Scientist: The target is an oxidoreductase from an Anaerolineae bacterium, possibly a single domain: MSETLYELAGGAAGMQRLASIFYRYVFNDPLMVPLFENPDDDHVGRMALFLGEYFGGPREHTKQRGGFYTAVAVHQPLSISDAQRDRWINYMMAACEEANLPQVVIDAFTPFIYSGAHAAQRNSRNGF

The starting minibinder is: MLEEILKKIFKILKKGEIGKEDAEEIKKILEKLEKKMKKASKEELKRAIALLKPLAKYLEFMISLPDKSEEIKELAEEILEKVKKIIQ

Folding the sequences together gives this model.
């Protein structure tokens, strides 16, 4: 019996679905597109691994990417504006709703959405 | 329920900051949670632990950030220690 938020959110498939919805919103927004211009980058897959680990699933992000700190550092050398930060937050919240995530999962994720977006912005000019 | 008690902590953390007052409130909520866990069903305990793990991950994230003040990191570490103890 699964007891993690990862499994409540649909496991690996749920993480992939959430990430896919989020990046669909982002890539339809001209303000956001410049932040994600590397065509060879697996944005969806990388986010899905991060989210899985955050919710108590496999520690694949730590194994492959070096933990949560490195997730913040990958936003270099971007210069993220306040508007881009706020849209990141809004799109992630909207993706949670479209993915029909249980409210308990959304509630546990929300502090990271807000703090993570602000941290990514702060670090986008200084090379963390 | 235990889940609703834990949601209060995530609501406080949504502010994006942990001040001294927020840390004290969170610690009080964790103490209340721990007392209620003694009487909780196996299913309720599993749900509480499922929420405490992401909470621990969030606190580890905050502690790892190089631009957070030492005061904020110390407060987050205090809360993280309580969370880890409850999970054990």

All structures and binding effects here are predictions, and none of these binders has been made or tested.

What does D67N, in a binder loop, do in the first round?

Colleague: Predicted binding is weaker, so the starting design remains the incumbent, the one each edit builds on. Asp67 forms a salt bridge with the target's Arg122, which neutral asparagine cannot do. That may explain the loss, but the variant cannot be placed reliably on the target.

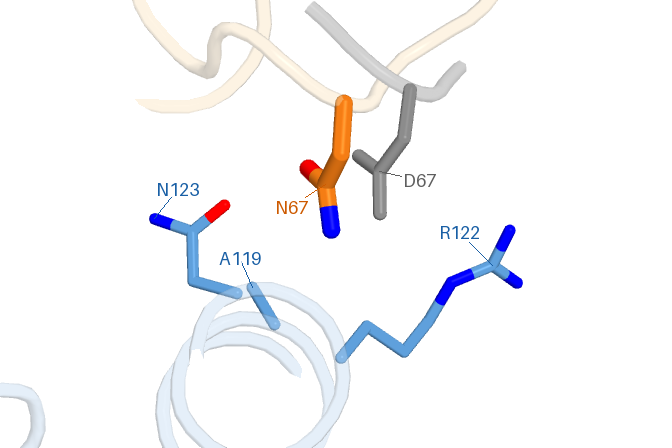
D67N near target Ala119, Arg122 and Asn123, with the old side chain gray, the new one orange and target residues blue. Only one of the repeated predictions is pictured each time, with dashes for its possible hydrogen bonds; the text follows the consensus of the predictions, so the two can differ.

Scientist: What about M62I, in helix 3?

Colleague: It strengthens predicted binding and is kept. Met62 has no consistent target contact, and isoleucine only grazes the target's Ser115. The less flexible side chain may steady local packing, though the contacts explain little.

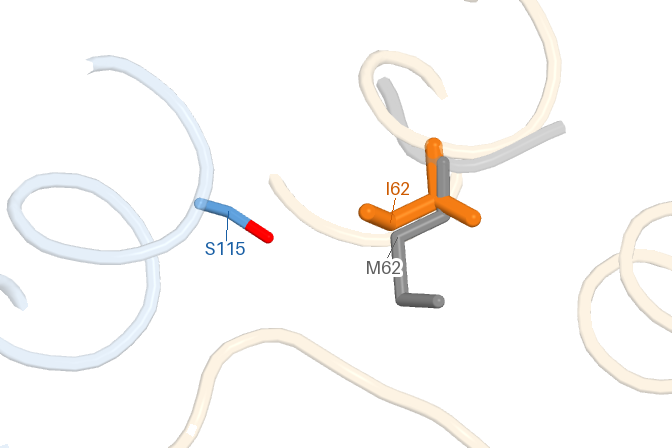
M62I beside target Ser115.

Scientist: And K57R, on the same helix?

Colleague: Predicted binding is stronger, giving a new incumbent. Lys57 forms a salt bridge with target Glu53 and rests on target Tyr54. Arginine instead hydrogen-bonds to the Glu53 backbone, keeps Tyr54, and also lies against the target's Arg59 and Phe68. Its broad, flat end probably adds enough packing to outweigh Arg59's like charge.

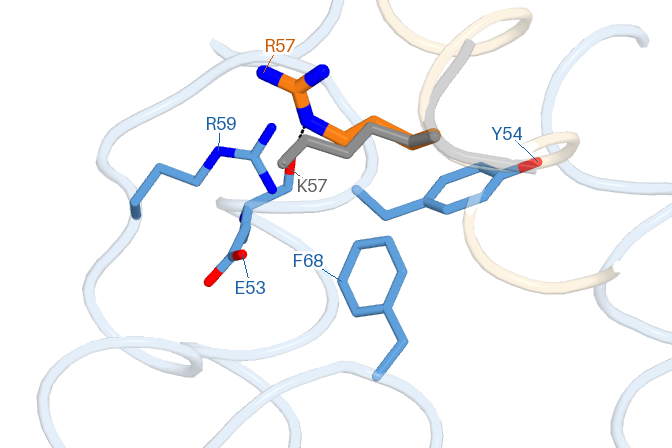
K57R with target Glu53, Tyr54, Arg59 and Phe68.

Scientist: What if R57E reverses that charge?

Colleague: Predicted binding becomes much weaker, so Arg57 stays. No dependable pose emerges. Glutamate might seem a match for target Arg59, but it probably gives up arginine's packing and backbone hydrogen bond while repelling target Glu53.

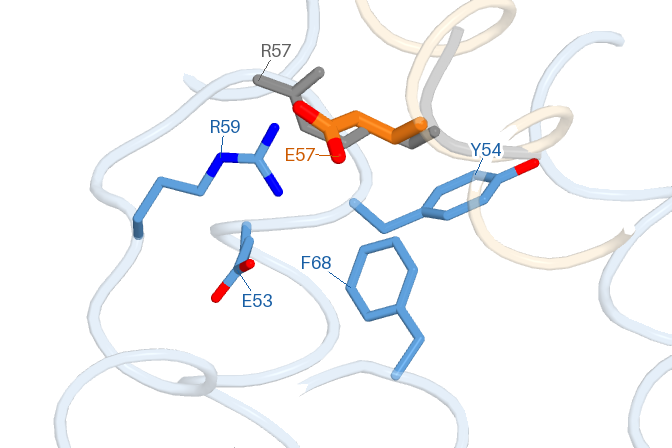
R57E laid onto the earlier design's pose, with target Glu53, Tyr54, Arg59 and Phe68.

Scientist: How does F10L+A50T fare, in helices 1 and 3?

Colleague: The pair greatly weakens predicted binding and is dropped. Leu10 touches target Ala108 and Pro111, as phenylalanine does. Thr50 trades alanine's contact with target Thr4 for one with Leu5 and a hydrogen bond to the target's Glu3 backbone. Elsewhere, binder Glu17 gains a salt bridge to target Arg122, but binder Tyr58 leaves target Tyr54. This round cannot separate the two edits.

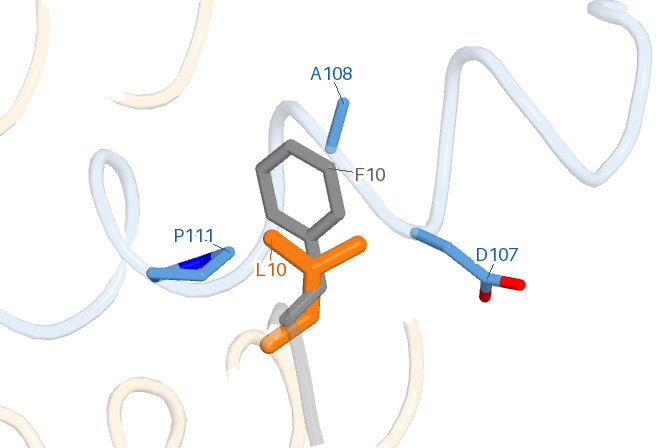
F10L with target Asp107, Ala108 and Pro111.

Scientist: What happens with Y58L, in helix 3?

Colleague: Binding is predicted to be weaker, and the incumbent stands. Tyr58 sits among the target's Tyr54, Pro111, Phe112 and Ser115, hydrogen-bonding to that serine. Leucine retains only Pro111 and Phe112, suggesting that hydrophobicity cannot replace the ring's reach and hydroxyl.

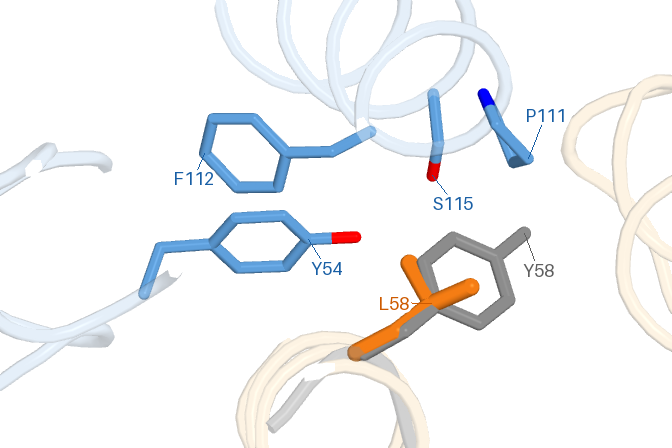
Y58L among target Tyr54, Pro111, Phe112 and Ser115.

Scientist: And K68S, in the loop after helix 3?

Colleague: That gives stronger predicted binding and is carried forward. Lys68 puts a positive charge near target Arg122, while serine makes no lasting contact, so relief of repulsion is the likely benefit. Binder Pro54 and Leu65 also pick up contacts with target Tyr54 and Val72, respectively.

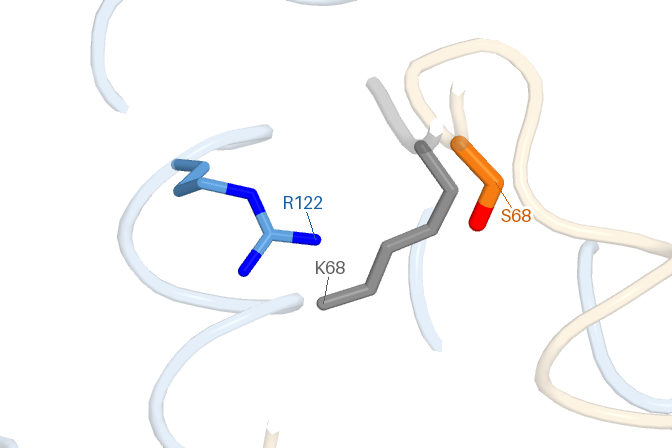
K68S near target Arg122.

Scientist: What does L13F do in helix 1?

Colleague: It weakens predicted binding, so Leu13 stays. Either side chain touches target Pro111, and the ring finds no new partner. Binder Leu51 gains target Leu5 while binder Leu65 loses target Val72, so the added bulk may shift the fit.

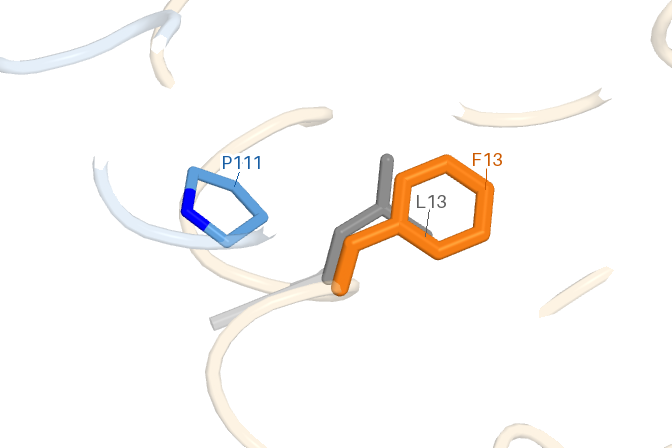
L13F beside target Pro111.

Scientist: How about K7Y, also in helix 1?

Colleague: Predicted binding is far weaker, and the edit is discarded. Tyrosine leans on target Val104 but gives up lysine's salt bridge to target Asp107. The new hydrophobic contact apparently cannot repay the lost charge pairing.

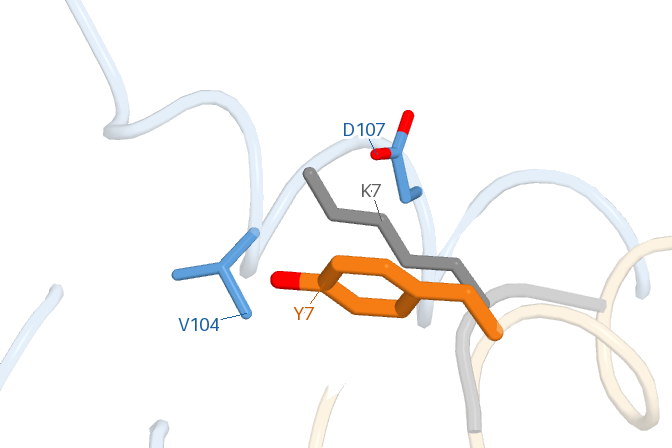
K7Y with target Val104 and Asp107.

Scientist: Back in the loop, what comes of D67S?

Colleague: Much weaker predicted binding, so Asp67 is retained. In the incumbent it pairs with target Arg122 and touches target Phe128, whereas serine merely brushes the target's Arg122 and Asn123. Both neutral replacements lose ground, which points to the negative charge as important.

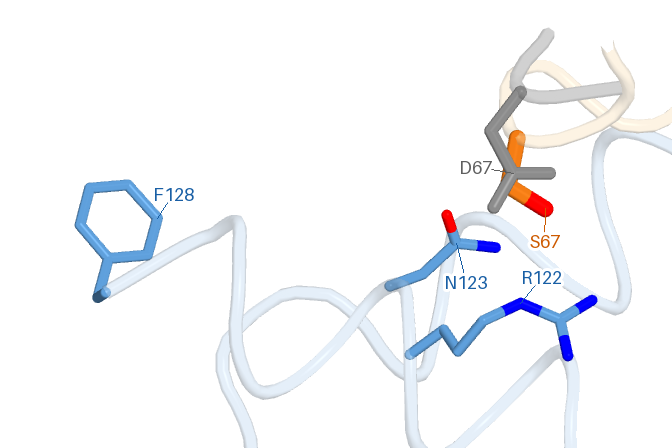
D67S with target Arg122, Asn123 and Phe128.

Scientist: What about L13E+E60Q, in helices 1 and 3?

Colleague: Together they make predicted binding far weaker, and neither is kept. The variant's placement is uncertain. In the incumbent, Leu13 covers target Pro111 and Glu60 forms a salt bridge with target Arg59. Putting a charge against proline or removing that bridge could each be costly.

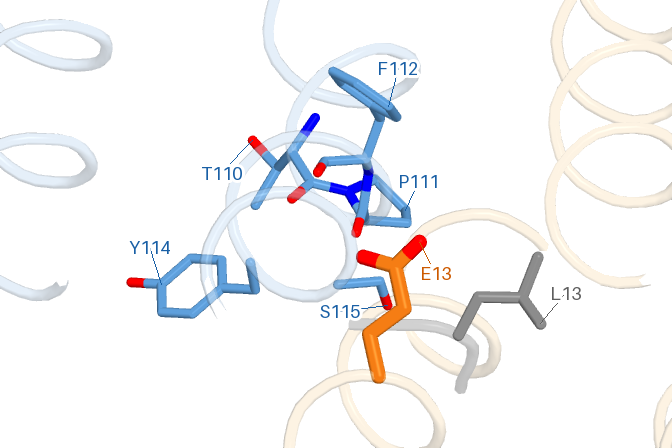
L13E laid onto the earlier design's pose, with target Thr110, Pro111, Phe112, Tyr114 and Ser115.

Scientist: And L51F, in helix 3?

Colleague: Predicted binding weakens sharply, leaving the incumbent in place. Both residues touch target Val104, but binder Tyr58 loses target Tyr54 and binder Asp67 loses target Phe128. The larger ring may disturb how the binder seats.

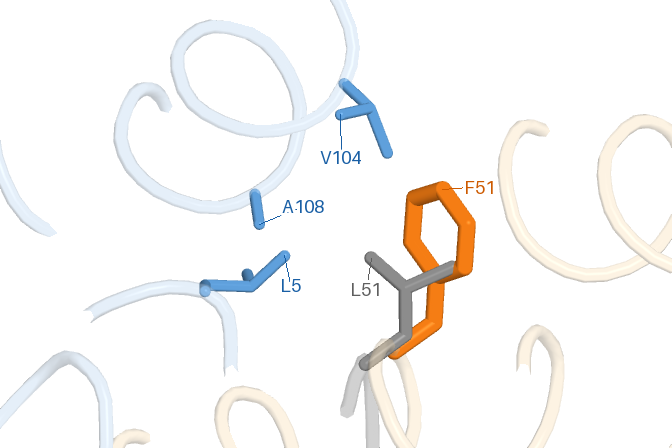
L51F near target Leu5, Val104 and Ala108.

Scientist: How does K53Y+Y58R turn out, on that same helix?

Colleague: It is predicted to bind much more weakly and is set aside. Lys53 rests on target Gly56, while tyrosine only skims the target's Gly56 and Tyr54. Arg58 keeps target Phe112 and the Ser115 hydrogen bond but loses Tyr54 and Pro111, and several helix 1 contacts go too. Losing the ring at 58 is a plausible cause, though either edit could contribute.

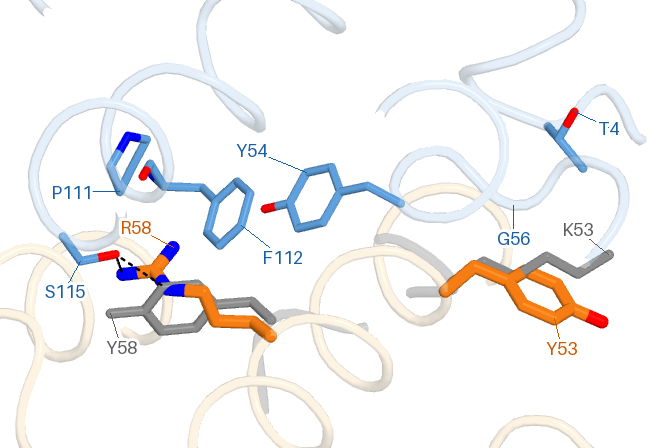
K53Y+Y58R with target Thr4, Tyr54, Gly56, Pro111, Phe112 and Ser115.

Scientist: What about P54V+E70K, in helices 3 and 4?

Colleague: Predicted binding is much stronger, and both edits enter the incumbent. Val54 keeps proline's contacts with the target's Leu5, Tyr54 and Ala108 and adds Phe55. It may fill this hydrophobic patch better while restoring a backbone hydrogen-bond donor to the helix. Neither Glu70 nor Lys70 makes a consistent target contact, but without separate variants the credit cannot be assigned.

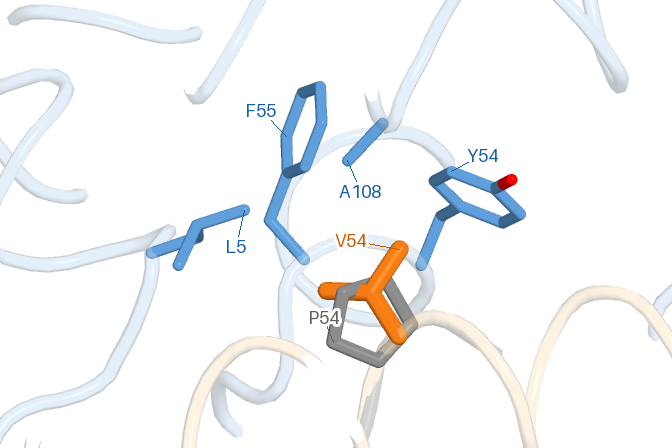
P54V among target Leu5, Tyr54, Phe55 and Ala108.

Scientist: What does F10L do on its own?

Colleague: It leaves predicted binding weaker, so Phe10 stays. Both side chains meet the target's Asp107, Ala108 and Pro111, but leucine probably covers them less fully. Binder Leu51 also loses target Leu5.

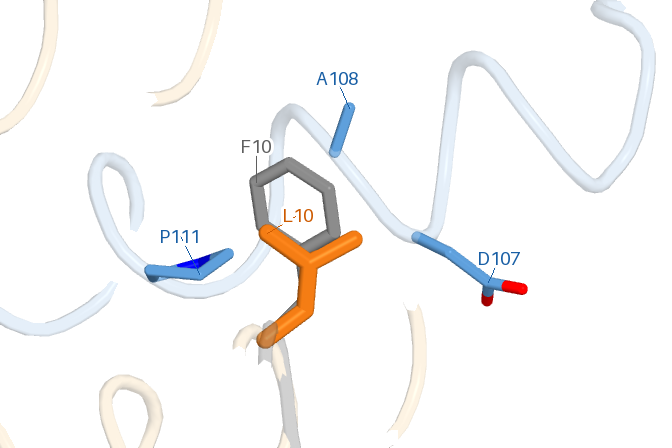
F10L beside target Asp107, Ala108 and Pro111.

Scientist: And K27F, in helix 2?

Colleague: Predicted binding is about the same, and the incumbent holds. Neither residue has a lasting contact with the target, so the ring presumably has nothing there to cover.

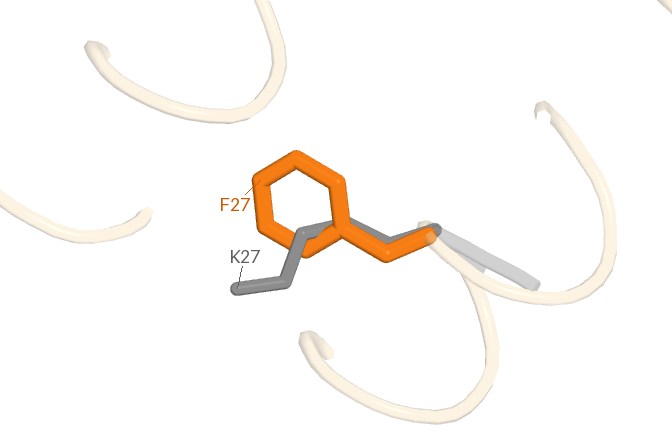
K27F, with no target residue close enough to draw.

Scientist: How does L6F fare, in helix 1?

Colleague: It leaves predicted binding essentially unchanged and is not adopted. Neither leucine nor phenylalanine engages the target. The binder's neighboring Lys7 goes from a salt bridge to simple contact with target Asp107, so a nearby positive charge may matter more than exact bridge geometry.

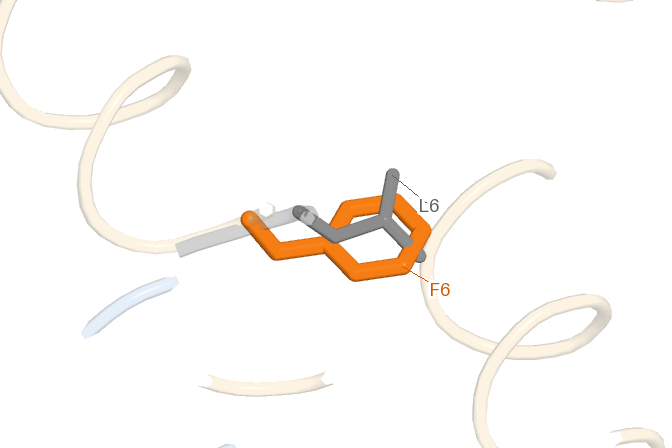
L6F, with no target residue close enough to draw.

Scientist: Returning to helix 3, what does Y58K do?

Colleague: Predicted binding is far weaker, so Tyr58 stays. Lysine keeps tyrosine's contact with target Tyr54 and its hydrogen bond to target Ser115, but loses the target's Pro111 and Phe112. As with K53Y+Y58R, binder Phe10, Leu13 and Lys14 also lose target Ala108, Pro111 and Thr110, respectively. The hydrogen bond alone seems insufficient, probably because a flexible, charged side chain fills this largely hydrophobic site less well than the ring.

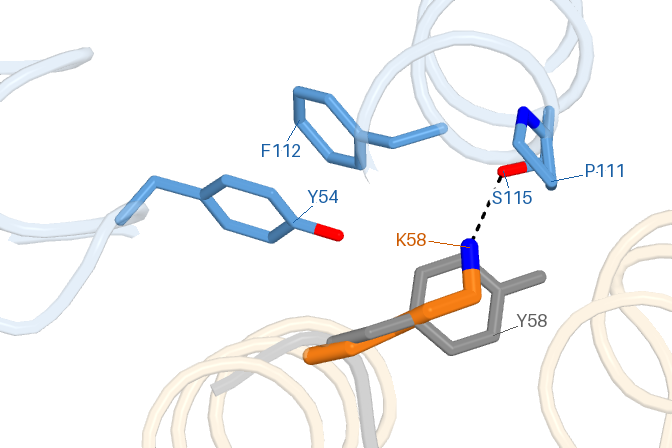
Y58K among target Tyr54, Pro111, Phe112 and Ser115.

Scientist: What about K20E, in helix 2?

Colleague: There is no appreciable change in predicted binding, so Lys20 remains. Neither side chain holds a target contact, which probably explains why reversing the charge matters so little.

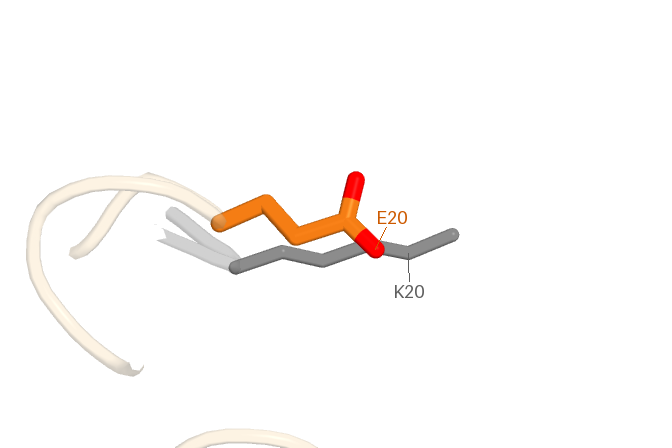
K20E, with no target residue close enough to draw.

Scientist: Which design comes out best overall?

Colleague: The one carrying P54V+K57R+M62I+K68S+E70K, with predicted binding far stronger than at the start and a confidently modelled interface: MLEEILKKIFKILKKGEIGKEDAEEIKKILEKLEKKMKKASKEELKRAIALLKVLARYLEFIISLPDSSKEIKELAEEILEKVKKIIQ

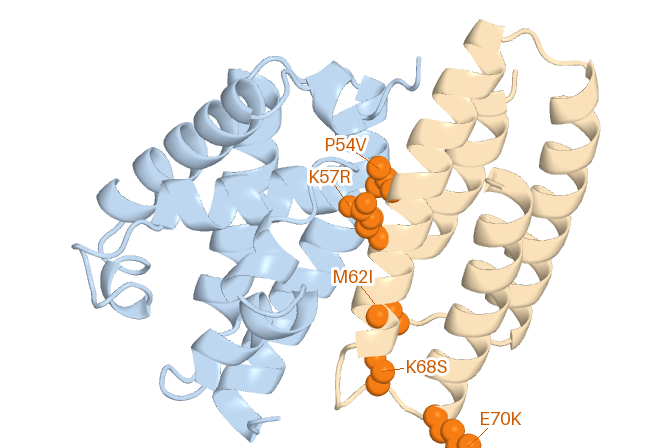
The final complex, with the target pale blue, the binder pale orange and side chains that differ from the start as orange spheres.

Scientist: So what does this target want from a binder?

Colleague: The predictions favor a closely fitted hydrophobic face on helices 1 and 3. Binder Phe10 and Leu13 cover target Pro111, and binder Leu51 and Val54 meet the patch around target Leu5, although valine is tried only alongside E70K. Position 58 favors tyrosine, which combines broad packing with a hydrogen bond to target Ser115. Binder Phe61, never edited, adds aromatic contact with the target's Phe68, Val72 and Phe112.

Around that face, the predictions favor binder Lys7 opposite target Asp107, Asp67 opposite target Arg122, and Arg57 reaching the target's Glu53 backbone and Phe68. Binder Glu60 pairs with target Arg59, though its contribution is not isolated. They disfavor extra aromatic bulk at binder positions 13 and 51, losing the rings at 10 and 58, neutralizing 7 or 67, an acid at 57, and a positive charge at 68.